Arginine is the signature residue of this site, turning up again and again along its helices and loops. The target is a bacterial structural protein, or possibly one domain of it, and the binder is an antibody Fv. All structures and outcomes here are a model's predictions, plausible but never measured.

Target: MENSQFTDRSLPRGIRNNNPGNIEKTGDAWQGLASVQPDSRFFTFSDPVYGVRALAKIIRNYRDRYGINTVQGIINRWAPPIENNTGAYVQAVASAVGVGPTEPLTWDAGQLRALVSSIIHHENGQQPYSMALIDDGISRAGWA

Starting Fv: VH: QVQLVQSGAELKKPGSSVKVSCKASGYTENVPYLNWVKQAPGQGLEWIGRIDIFIGEAHYNQDFKDKATLTVDKSTNTAYMELSSLRSEDTAVYYCARSVKGVIVDWGQGTLVTVSS VL: DIQMTQSPSTLSASVGDRVTITCKASENIYNDLSWYQQKPGKAPKLLIYGASNRLTGVPSRFSGSGSGTDFTLTISSLQPDDFATYYCGQQSYSGNTFGQGTKVEVK

Folding the sequences together gives this model.
């Protein structure tokens, strides 16, 4: 039986799915996936903390696997342009983090919180989660 | 813009295999997903699968998982599709195509594979 | 699998006509629908993404609408360059699924 949130069409898709990063389905297993997967394109998590964790884990992989260390680098990979229109997304996130778009990140807790929160806001048109939930998801992704 | 250039037409006998290449060039700053799409003569578009050029992870249409094998050479941004055990129904134009957020944005010119008994 | 049902299969029209092509998804795909144009001997090309977003360079006579399961491509005043085959497409976990195509041909 599905969670009633998972069918609530008044919620943005990422919020409905507890997947605020809108992480597309793959053959990979993620911690905290819901037992039902009602969205045909995006994973559904059982709790938003797992969706935040997954988002934070992907950003950590960008740093660790690809050496990506700037807001521009992250957003260009996260939301590659169909046309060259990703610039507004980059600017909004960079402003929220308090860095230039190509300024190397220090990856401190404040930057991580701002980075994750601003991506969630852009993906969903809102950021409804407490900072405690955001920090918990980041911690669960293994950020030091 | 991204350009996708495919290898040339192939004429094959039943039972053989073929390997089609797709080289991406131009604006490719991120990890492109390359898709392969079949179009048999006079028919519509049928998705075969996609591959992440950067990490080599492939995802297949179930109908093609025993027919097609997708690989990449990360150093040259070139994807390959190998079709095995060719039959006459494999005669088609095969496209490689780049997708972004689930939208196919750029298409290669297509490669005609003809399987003639 | 998500099935995409496109109608009509073939459409005869004259220059200047308003042309409407529909695409129905077997389940809710939100606005995750694209429209493609293909001319004989050529690769398809993207016209519209996200159901209604016209790609830069695509003439304003092309418009897309719909969400959920029912989508429409409209050509407000058909031009000679518009005789082609049109496909809708979507992406899901199992990959991309296309409608069977609509051939728009001269009356």
């Amino acid at each position: 039986m599905e969670n009633s949130q998972f069918t609530d069409r008044s919620l943005p898709r990422g919020i409905r799915n507890n997947n605020p990063g809108n992480i597309e389905k793959t053959g990979d297993a993620w911690q905290g996936l819901a037992s039902v997967q009602p969205d045909s394109r995006f994973f559904t998590f059982s709790d938003p903390v797992y969706g935040v964790r997954a988002l934070a884990k992907i950003i950590r992989n960008y740093r660790d696997r690809y050496g990506i260390n700037t807001v521009q680098g992250i957003i260009n990979r996260w939301a590659p342009p169909i046309e060259n229109n990703t610039g507004a997304y980059v600017q909004a996130v960079a402003s929220a983090v308090g860095v230039g778009p190509t300024e190397p990140l220090t990856w401190d807790a404040g930057q991580l919180r701002a980075l994750v929160s601003s991506i969630i806001h852009h993906e969903n048109g809102q950021q409804p989660y407490s900072m405690a939930l955001i920090d918990d998801g980041i911690s669960r992704a293994g950020w030091a | 813009q991204v350009q996708l250039v495919q290898s040339g037409a192939e004429l094959k006998k039943p039972g053989s295999s073929v390997k089609v290449s797709c080289k991406a060039s131009g604006y490719t700053e991120n990890v492109p997903y390359l898709n392969w799409v079949k179009q048999a003569p006079g028919q519509g578009l049928e998705w075969i699968g996609r591959i992440d050029i950067f990490i080599g992870e492939a995802h297949y249409n179930q109908d093609f998982k025993d027919k097609a094998t997708l690989t990449v050479d990360k150093s040259t941004n070139t994807a390959y599709m190998e079709l095995s055990s060719l039959r006459s129904e494999d005669t088609a134009v095969y496209y490689c195509a780049r997708s972004v957020k689930g939208v196919i944005v750029d298409w290669g010119q297509g490669t005609l594979v003809t399987v003639s008994s | 699998d998500i099935q995409m049902t496109q109608s009509p299969s073939t459409l005869s029209a004259s220059v200047g006509d308003r042309v409407t092509i529909t695409c129905k998804a077997s389940e809710n795909i939100y606005n995750d629908l694209s429209w493609y144009q293909q001319k004989p001997g050529k690769a398809p090309k993207l016209l519209i993404y996200g159901a209604s977003n016209r790609l830069t360079g695509v003439p304003s006579r092309f418009s897309g609408s719909g969400s959920g399961t029912d989508f429409t491509l409209t050509i407000s005043s058909l031009q000679p360059d518009d005789f082609a085959t049109y496909y809708c497409g979507q992406q899901s976990y199992s990959g991309n699924t296309f409608g069977q195509g609509t051939k728009v041909e001269v009356k």

Binder residues carry H: for the heavy chain or L: for the light, numbered sequentially along each chain. Residues without a prefix belong to the target.

## Round 1: H:Tyr27Ser

In predicted binding, H:Tyr27Ser versus the starting design is a tie. Neither version can be placed reliably on the target, so this CDR-H1 mutation leaves no contacts to compare. The starting design remains the current lead.

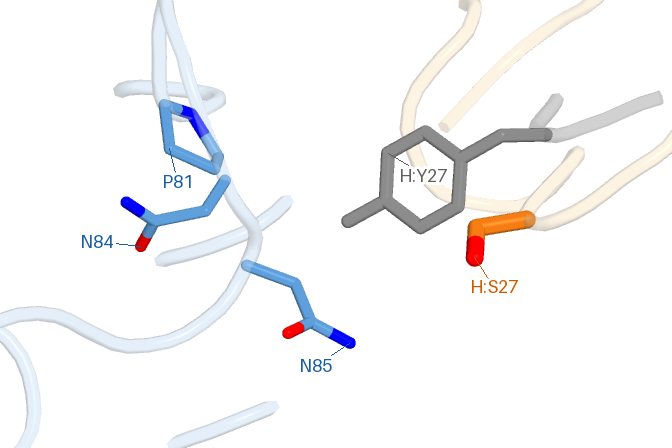
H:Tyr27Ser, with the old side chain in gray, the new one in orange, and target residues Pro81, Asn84 and Asn85 in blue. In every panel, a dashed line is a polar contact in that particular model; some don't hold up in repeat predictions, and the text doesn't count them.

## Round 2: H:Pro32Asn

With H:Pro32Asn, the binder is predicted to outperform the current lead. A credible binding pose emerges, in which the new CDR-H1 asparagine rests against Arg77 and hydrogen-bonds to its backbone. Proline cannot donate a hydrogen bond, which may explain the difference. The mutation stays.

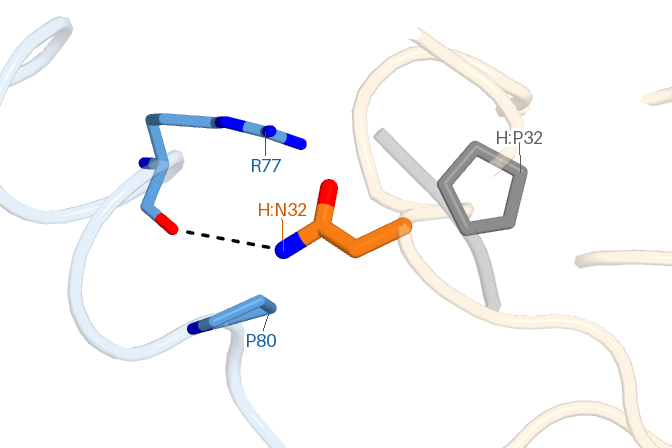
H:Pro32Asn, shown with target Arg77 and Pro80.

## Round 3: H:Phe54Val + L:Tyr30Lys

Against the current lead, H:Phe54Val + L:Tyr30Lys is modelled as weaker. Previously, H:Phe54 in CDR-H2 lay against Tyr66 and Arg77, while L:Tyr30 in CDR-L1 met Arg13 and Arg16, hydrogen-bonding to the latter. Now the pose is uncertain. Valine may be too short, or the arginines may repel lysine. Both mutations are dropped.

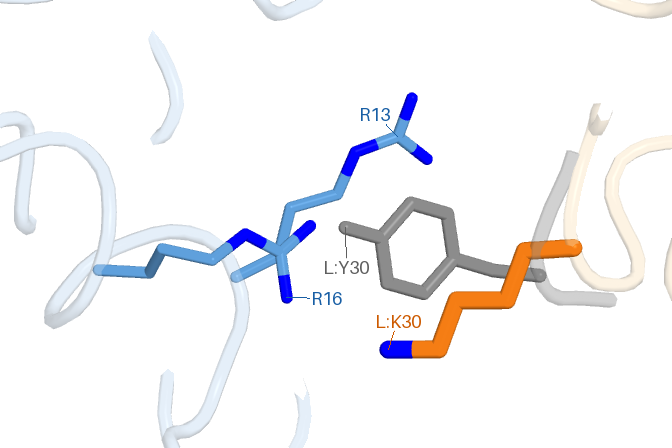
L:Tyr30Lys, shown with target Arg13 and Arg16.

## Round 4: L:Gln91Ala

The predicted change in binding for L:Gln91Ala is an increase. This CDR-L3 position only grazes Arg41 before and after, so the contacts don't explain the gain. Alanine carries forward.

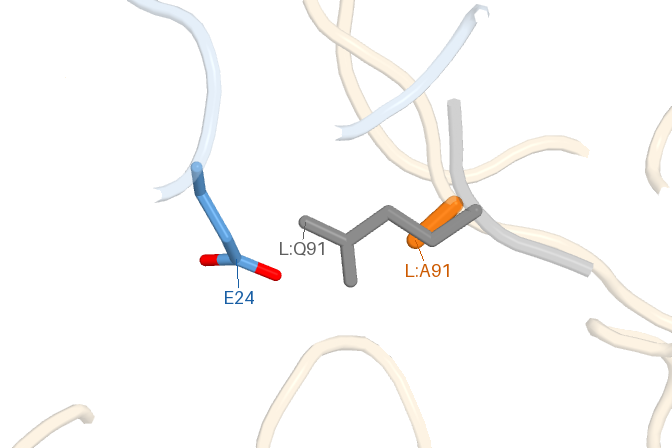
L:Gln91Ala, shown with target Glu24.

## Round 5: H:Lys101Arg

H:Lys101Arg versus the current lead is a draw in computed binding. Either residue in CDR-H3 makes a salt bridge with Glu123 and a backbone hydrogen bond to Arg41, suggesting that either positive side chain will serve. Lysine stays.

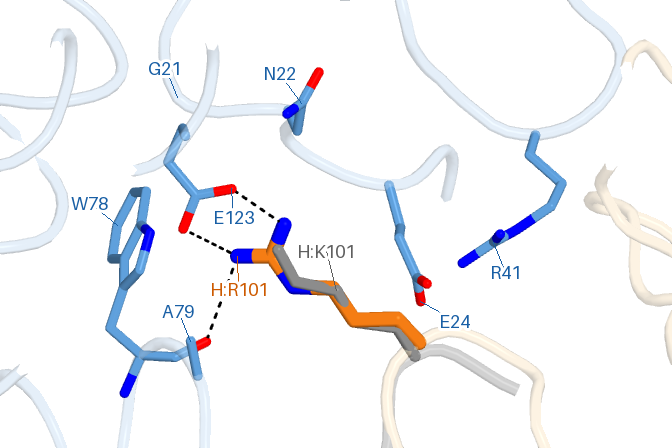
H:Lys101Arg among target residues including Glu24, Arg41, Ala79 and Glu123.

## Round 6: H:Asn30Ile + L:Asn31Asp

Carrying H:Asn30Ile + L:Asn31Asp, the binder is expected to outperform the current lead. In CDR-H1, asparagine touched Pro80 and Pro81, whereas isoleucine sits against Pro81 alone. In CDR-L1, old and new residues both just brush Arg13. A nonpolar side chain may suit the proline ring, and an acid the nearby arginine, but their effects can't be separated. Both are kept.

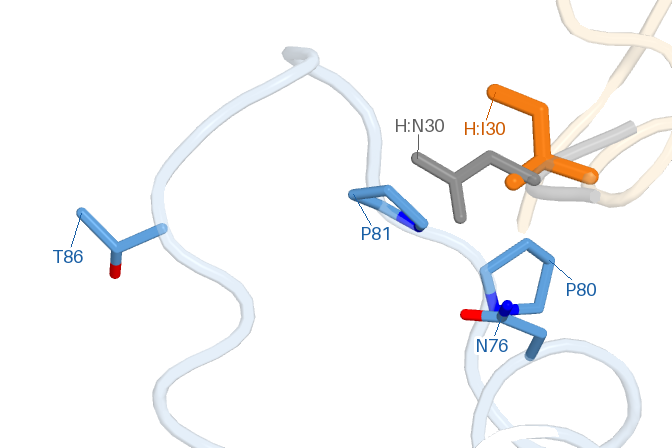
H:Asn30Ile, shown with target Asn76, Pro80, Pro81 and Thr86.

## Round 7: H:Asn32Pro

Next to the current lead, H:Asn32Pro is predicted to be far weaker. The asparagine was leaning on Arg77 and hydrogen-bonding to the backbone of Asn76 and Arg77. With proline back, no reliable pose remains, which suggests that those bonds help anchor the binder. Asparagine stays.

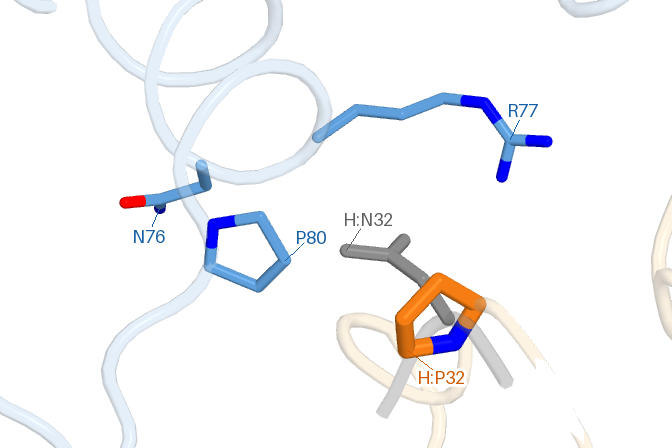
H:Asn32Pro, shown with target Asn76, Arg77 and Pro80.

## Round 8: H:Phe54Leu + L:Tyr30Glu

For H:Phe54Leu + L:Tyr30Glu, computed binding goes up. Leucine settles against Tyr66 and Arg77, which phenylalanine was by now only skimming. L:Tyr30 lay against Arg13 and Asp39; glutamate keeps the Arg13 contact and adds salt bridges to Arg9 and Arg16, though it sits near the similarly charged Asp39. Better packing, better charge matching or both could be responsible. The pair carries forward.

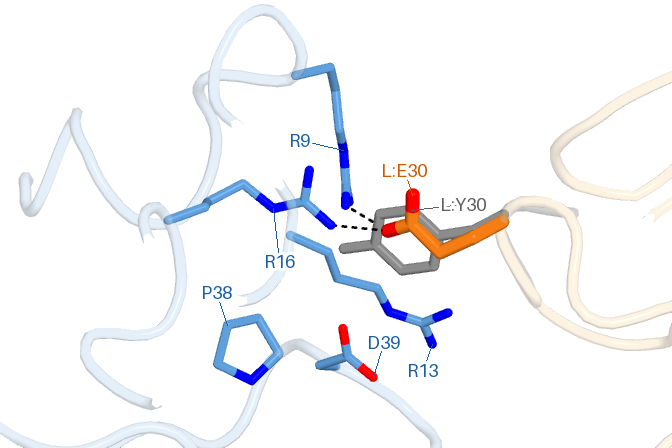
L:Tyr30Glu, shown with target Arg9, Arg13, Arg16 and Asp39.

## Round 9: L:Tyr93Gln

Between L:Tyr93Gln and the current lead, predicted binding is a tie. The CDR-L3 tyrosine touches Lys25 and Thr26, while glutamate reaches only Lys25, apparently at little cost. Tyrosine remains.

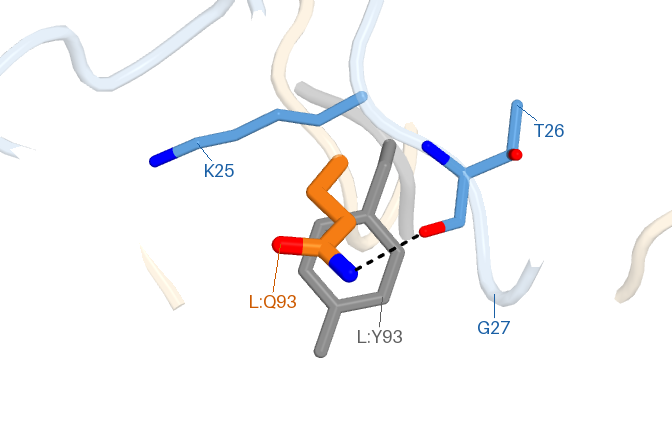
L:Tyr93Gln, shown with target Lys25, Thr26 and Gly27.

## Round 10: L:Thr56Arg

With L:Thr56Arg, the modelled binder performs much like the current lead. This CDR-L2 position keeps its backbone hydrogen bond to Glu83 but loses the one from its side chain. L:Tyr49 picks up a bond to Glu83, perhaps compensating. Threonine stays.

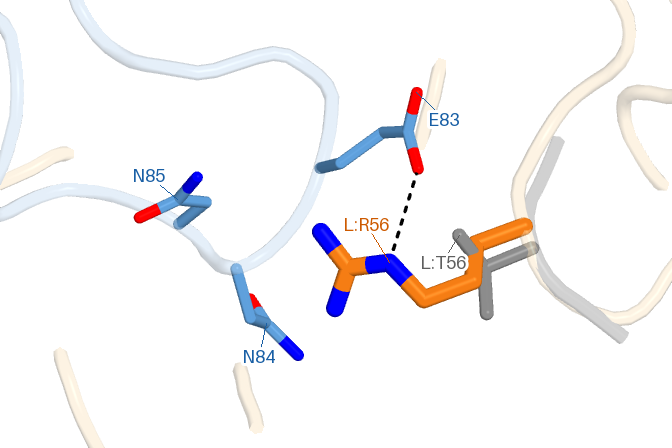
L:Thr56Arg, shown with target Glu83, Asn84 and Asn85.

## Round 11: L:Tyr49Phe

L:Tyr49Phe and the current lead are predicted to be equivalent. Either ring at this framework position lies against Ile82, so the hydroxyl seems dispensable. The mutation is not adopted.

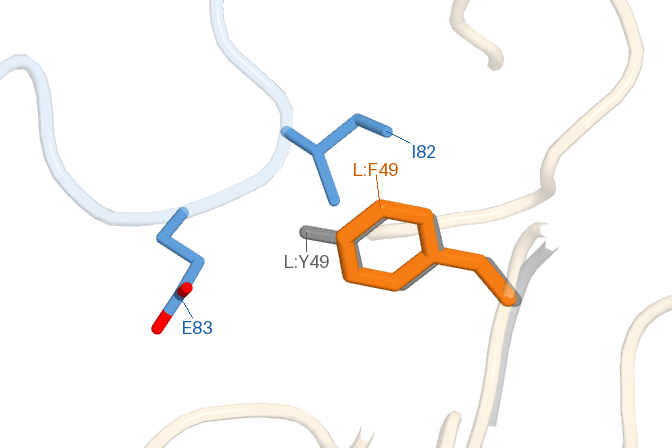
L:Tyr49Phe, shown with target Ile82 and Glu83.

## Round 12: L:Ser92Tyr

The expected change in binding for L:Ser92Tyr is an increase. Serine in CDR-L3 hardly reached Ser40. Tyrosine rests on Arg13, hydrogen-bonds to Arg9 and Arg16, and uses its backbone to bond with Arg13 and Arg41. A large ring with a polar tip seems well suited to these arginines.

Its neighbours adjust too: L:Asn28 meets Arg9, and the L:Ala91 backbone bonds to Arg41. L:Glu30 leaves Arg13 and Asp39, and L:Asp32 loses its salt bridge to Arg13. Tyrosine is kept.

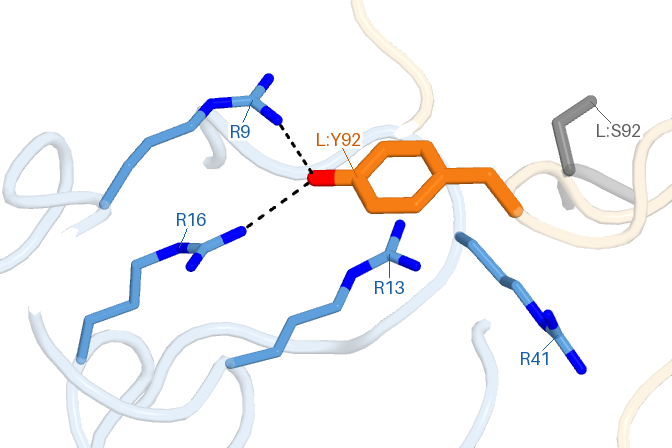
L:Ser92Tyr, with the old binder overlaid on the new pose, alongside target Arg9, Arg13, Arg16 and Arg41.

## Round 13: H:Asn32Pro + L:Tyr92Ser

For H:Asn32Pro + L:Tyr92Ser versus the current lead, the predicted advantage goes to the lead. Proline still touches Pro80 but gives up Asn76 and Arg77. Serine loses tyrosine's hydrogen bonds and merely grazes Glu24 and Arg41. L:Asn28 shifts from Arg9 to Ser40, and L:Glu30 returns beside Arg13 and Asp39. Lost bonds on either chain could account for the decline, and neither reversion is kept.

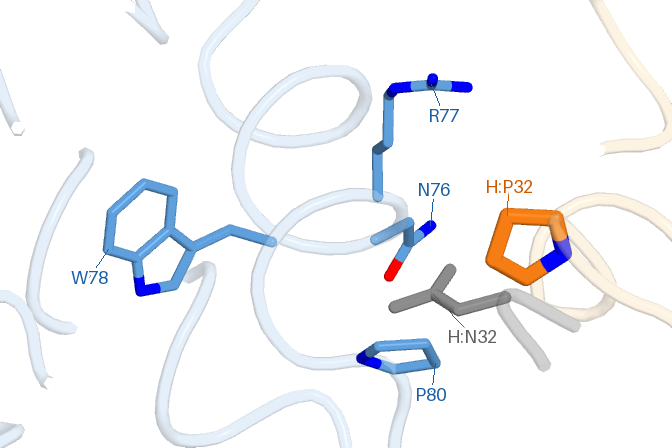
H:Asn32Pro, shown with target Asn76, Arg77, Trp78 and Pro80.

## Round 14: H:Asp52Trp

With H:Asp52Trp, the binder is predicted to underperform the current lead. CDR-H2 trades a salt bridge with Arg77 for a glancing touch on Tyr62. H:Leu54 also loses Arg77, H:Asn32 its bond to Asn76, and L:Tyr92 its bond to Arg41, though it gains packing against Arg9. Lost charge and added bulk may both hurt. Aspartate stays.

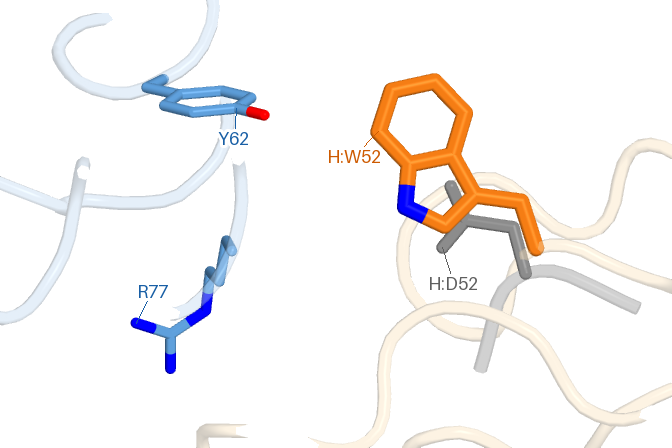
H:Asp52Trp, shown with target Tyr62 and Arg77.

## Round 15: L:Tyr93Arg

Against the current lead, L:Tyr93Arg is computed to be far weaker. Tyrosine now only brushes Ser40 and Arg41, while arginine presses on Ser40. Elsewhere, H:His59 gains contact with Thr26 and L:Asp32 a salt bridge with Arg13. These contacts don't explain so large a drop. Repulsion near Arg41 is plausible, since neutral glutamine was tolerated earlier. Tyrosine stays.

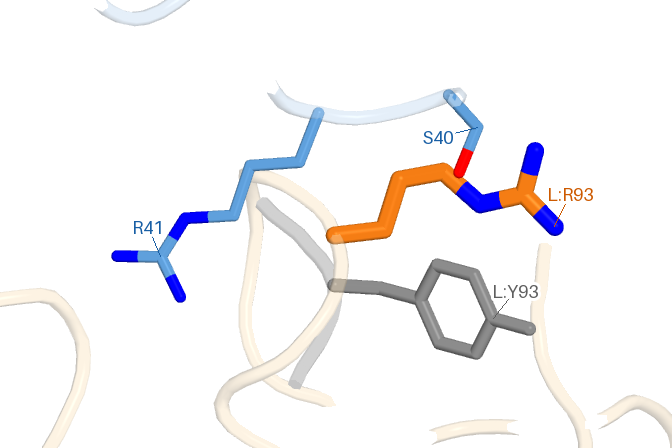
L:Tyr93Arg, shown with target Ser40 and Arg41.

## Round 16: L:Ser94Phe

For L:Ser94Phe, predicted binding increases. The CDR-L3 serine had only faint contact with Glu24 and Arg41. Phenylalanine lies against Thr26, as H:His59 now does too, probably burying more surface around the threonine's methyl group. The mutation is kept.

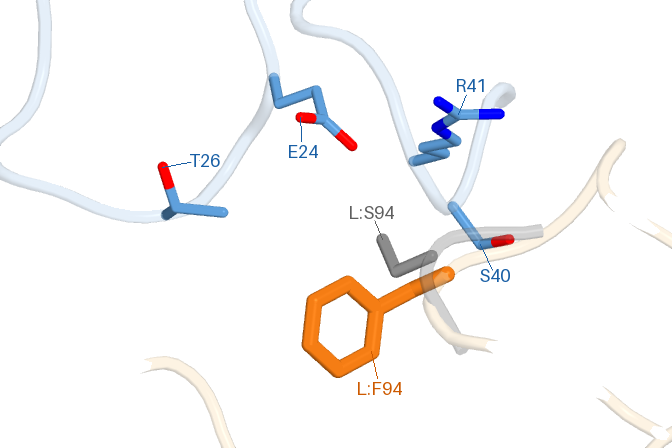
L:Ser94Phe, shown with target Glu24, Thr26, Ser40 and Arg41.

## What this target wants

The best design is the one from round 16, with a confidently modelled interface and far better predicted binding than the start. It combines H:Asn30Ile + H:Pro32Asn + H:Phe54Leu + L:Tyr30Glu + L:Asn31Asp + L:Gln91Ala + L:Ser92Tyr + L:Ser94Phe.

Final Fv: VH: QVQLVQSGAELKKPGSSVKVSCKASGYTEIVNYLNWVKQAPGQGLEWIGRIDILIGEAHYNQDFKDKATLTVDKSTNTAYMELSSLRSEDTAVYYCARSVKGVIVDWGQGTLVTVSS VL: DIQMTQSPSTLSASVGDRVTITCKASENIEDDLSWYQQKPGKAPKLLIYGASNRLTGVPSRFSGSGSGTDFTLTISSLQPDDFATYYCGQAYYFGNTFGQGTKVEVK

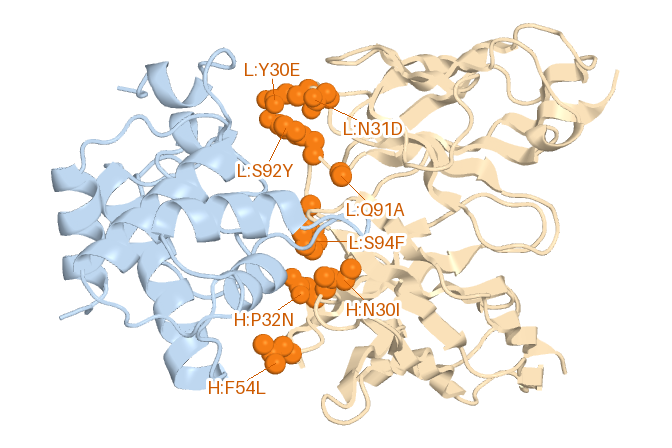
The final complex, with the target in pale blue, the binder in pale orange and side chains that differ from the start as orange spheres.

The predictions favor meeting the target's arginines with acids and hydrogen-bonding partners. Around Arg77, that means H:Asn32 for the backbone and H:Asp52 for the charge, with the nonpolar H:Leu54 alongside. Around Arg9, Arg13 and Arg16, it means the polar aromatic L:Tyr92 and the acidic L:Glu30. Positive side chains fit where an acid awaits, as with H:Lys101 at Glu123 and H:Arg50 at Glu24.

They also favor nonpolar cover for the loop from Pro80 to Ile82, supplied by H:Ile30, H:Val100, H:Val105 and the ring of L:Tyr49. In CDR-L3, they prefer the small L:Ala91 and the aromatic L:Phe94 against Thr26. The case for H:Ile30, H:Leu54, L:Glu30 and L:Asp31 is less direct, since each arrived in a pair.

The changes to avoid, on these predictions, are proline in place of H:Asn32, a bulky ring in place of H:Asp52, and added positive charge facing the arginines, most clearly at L:93 and possibly at L:30.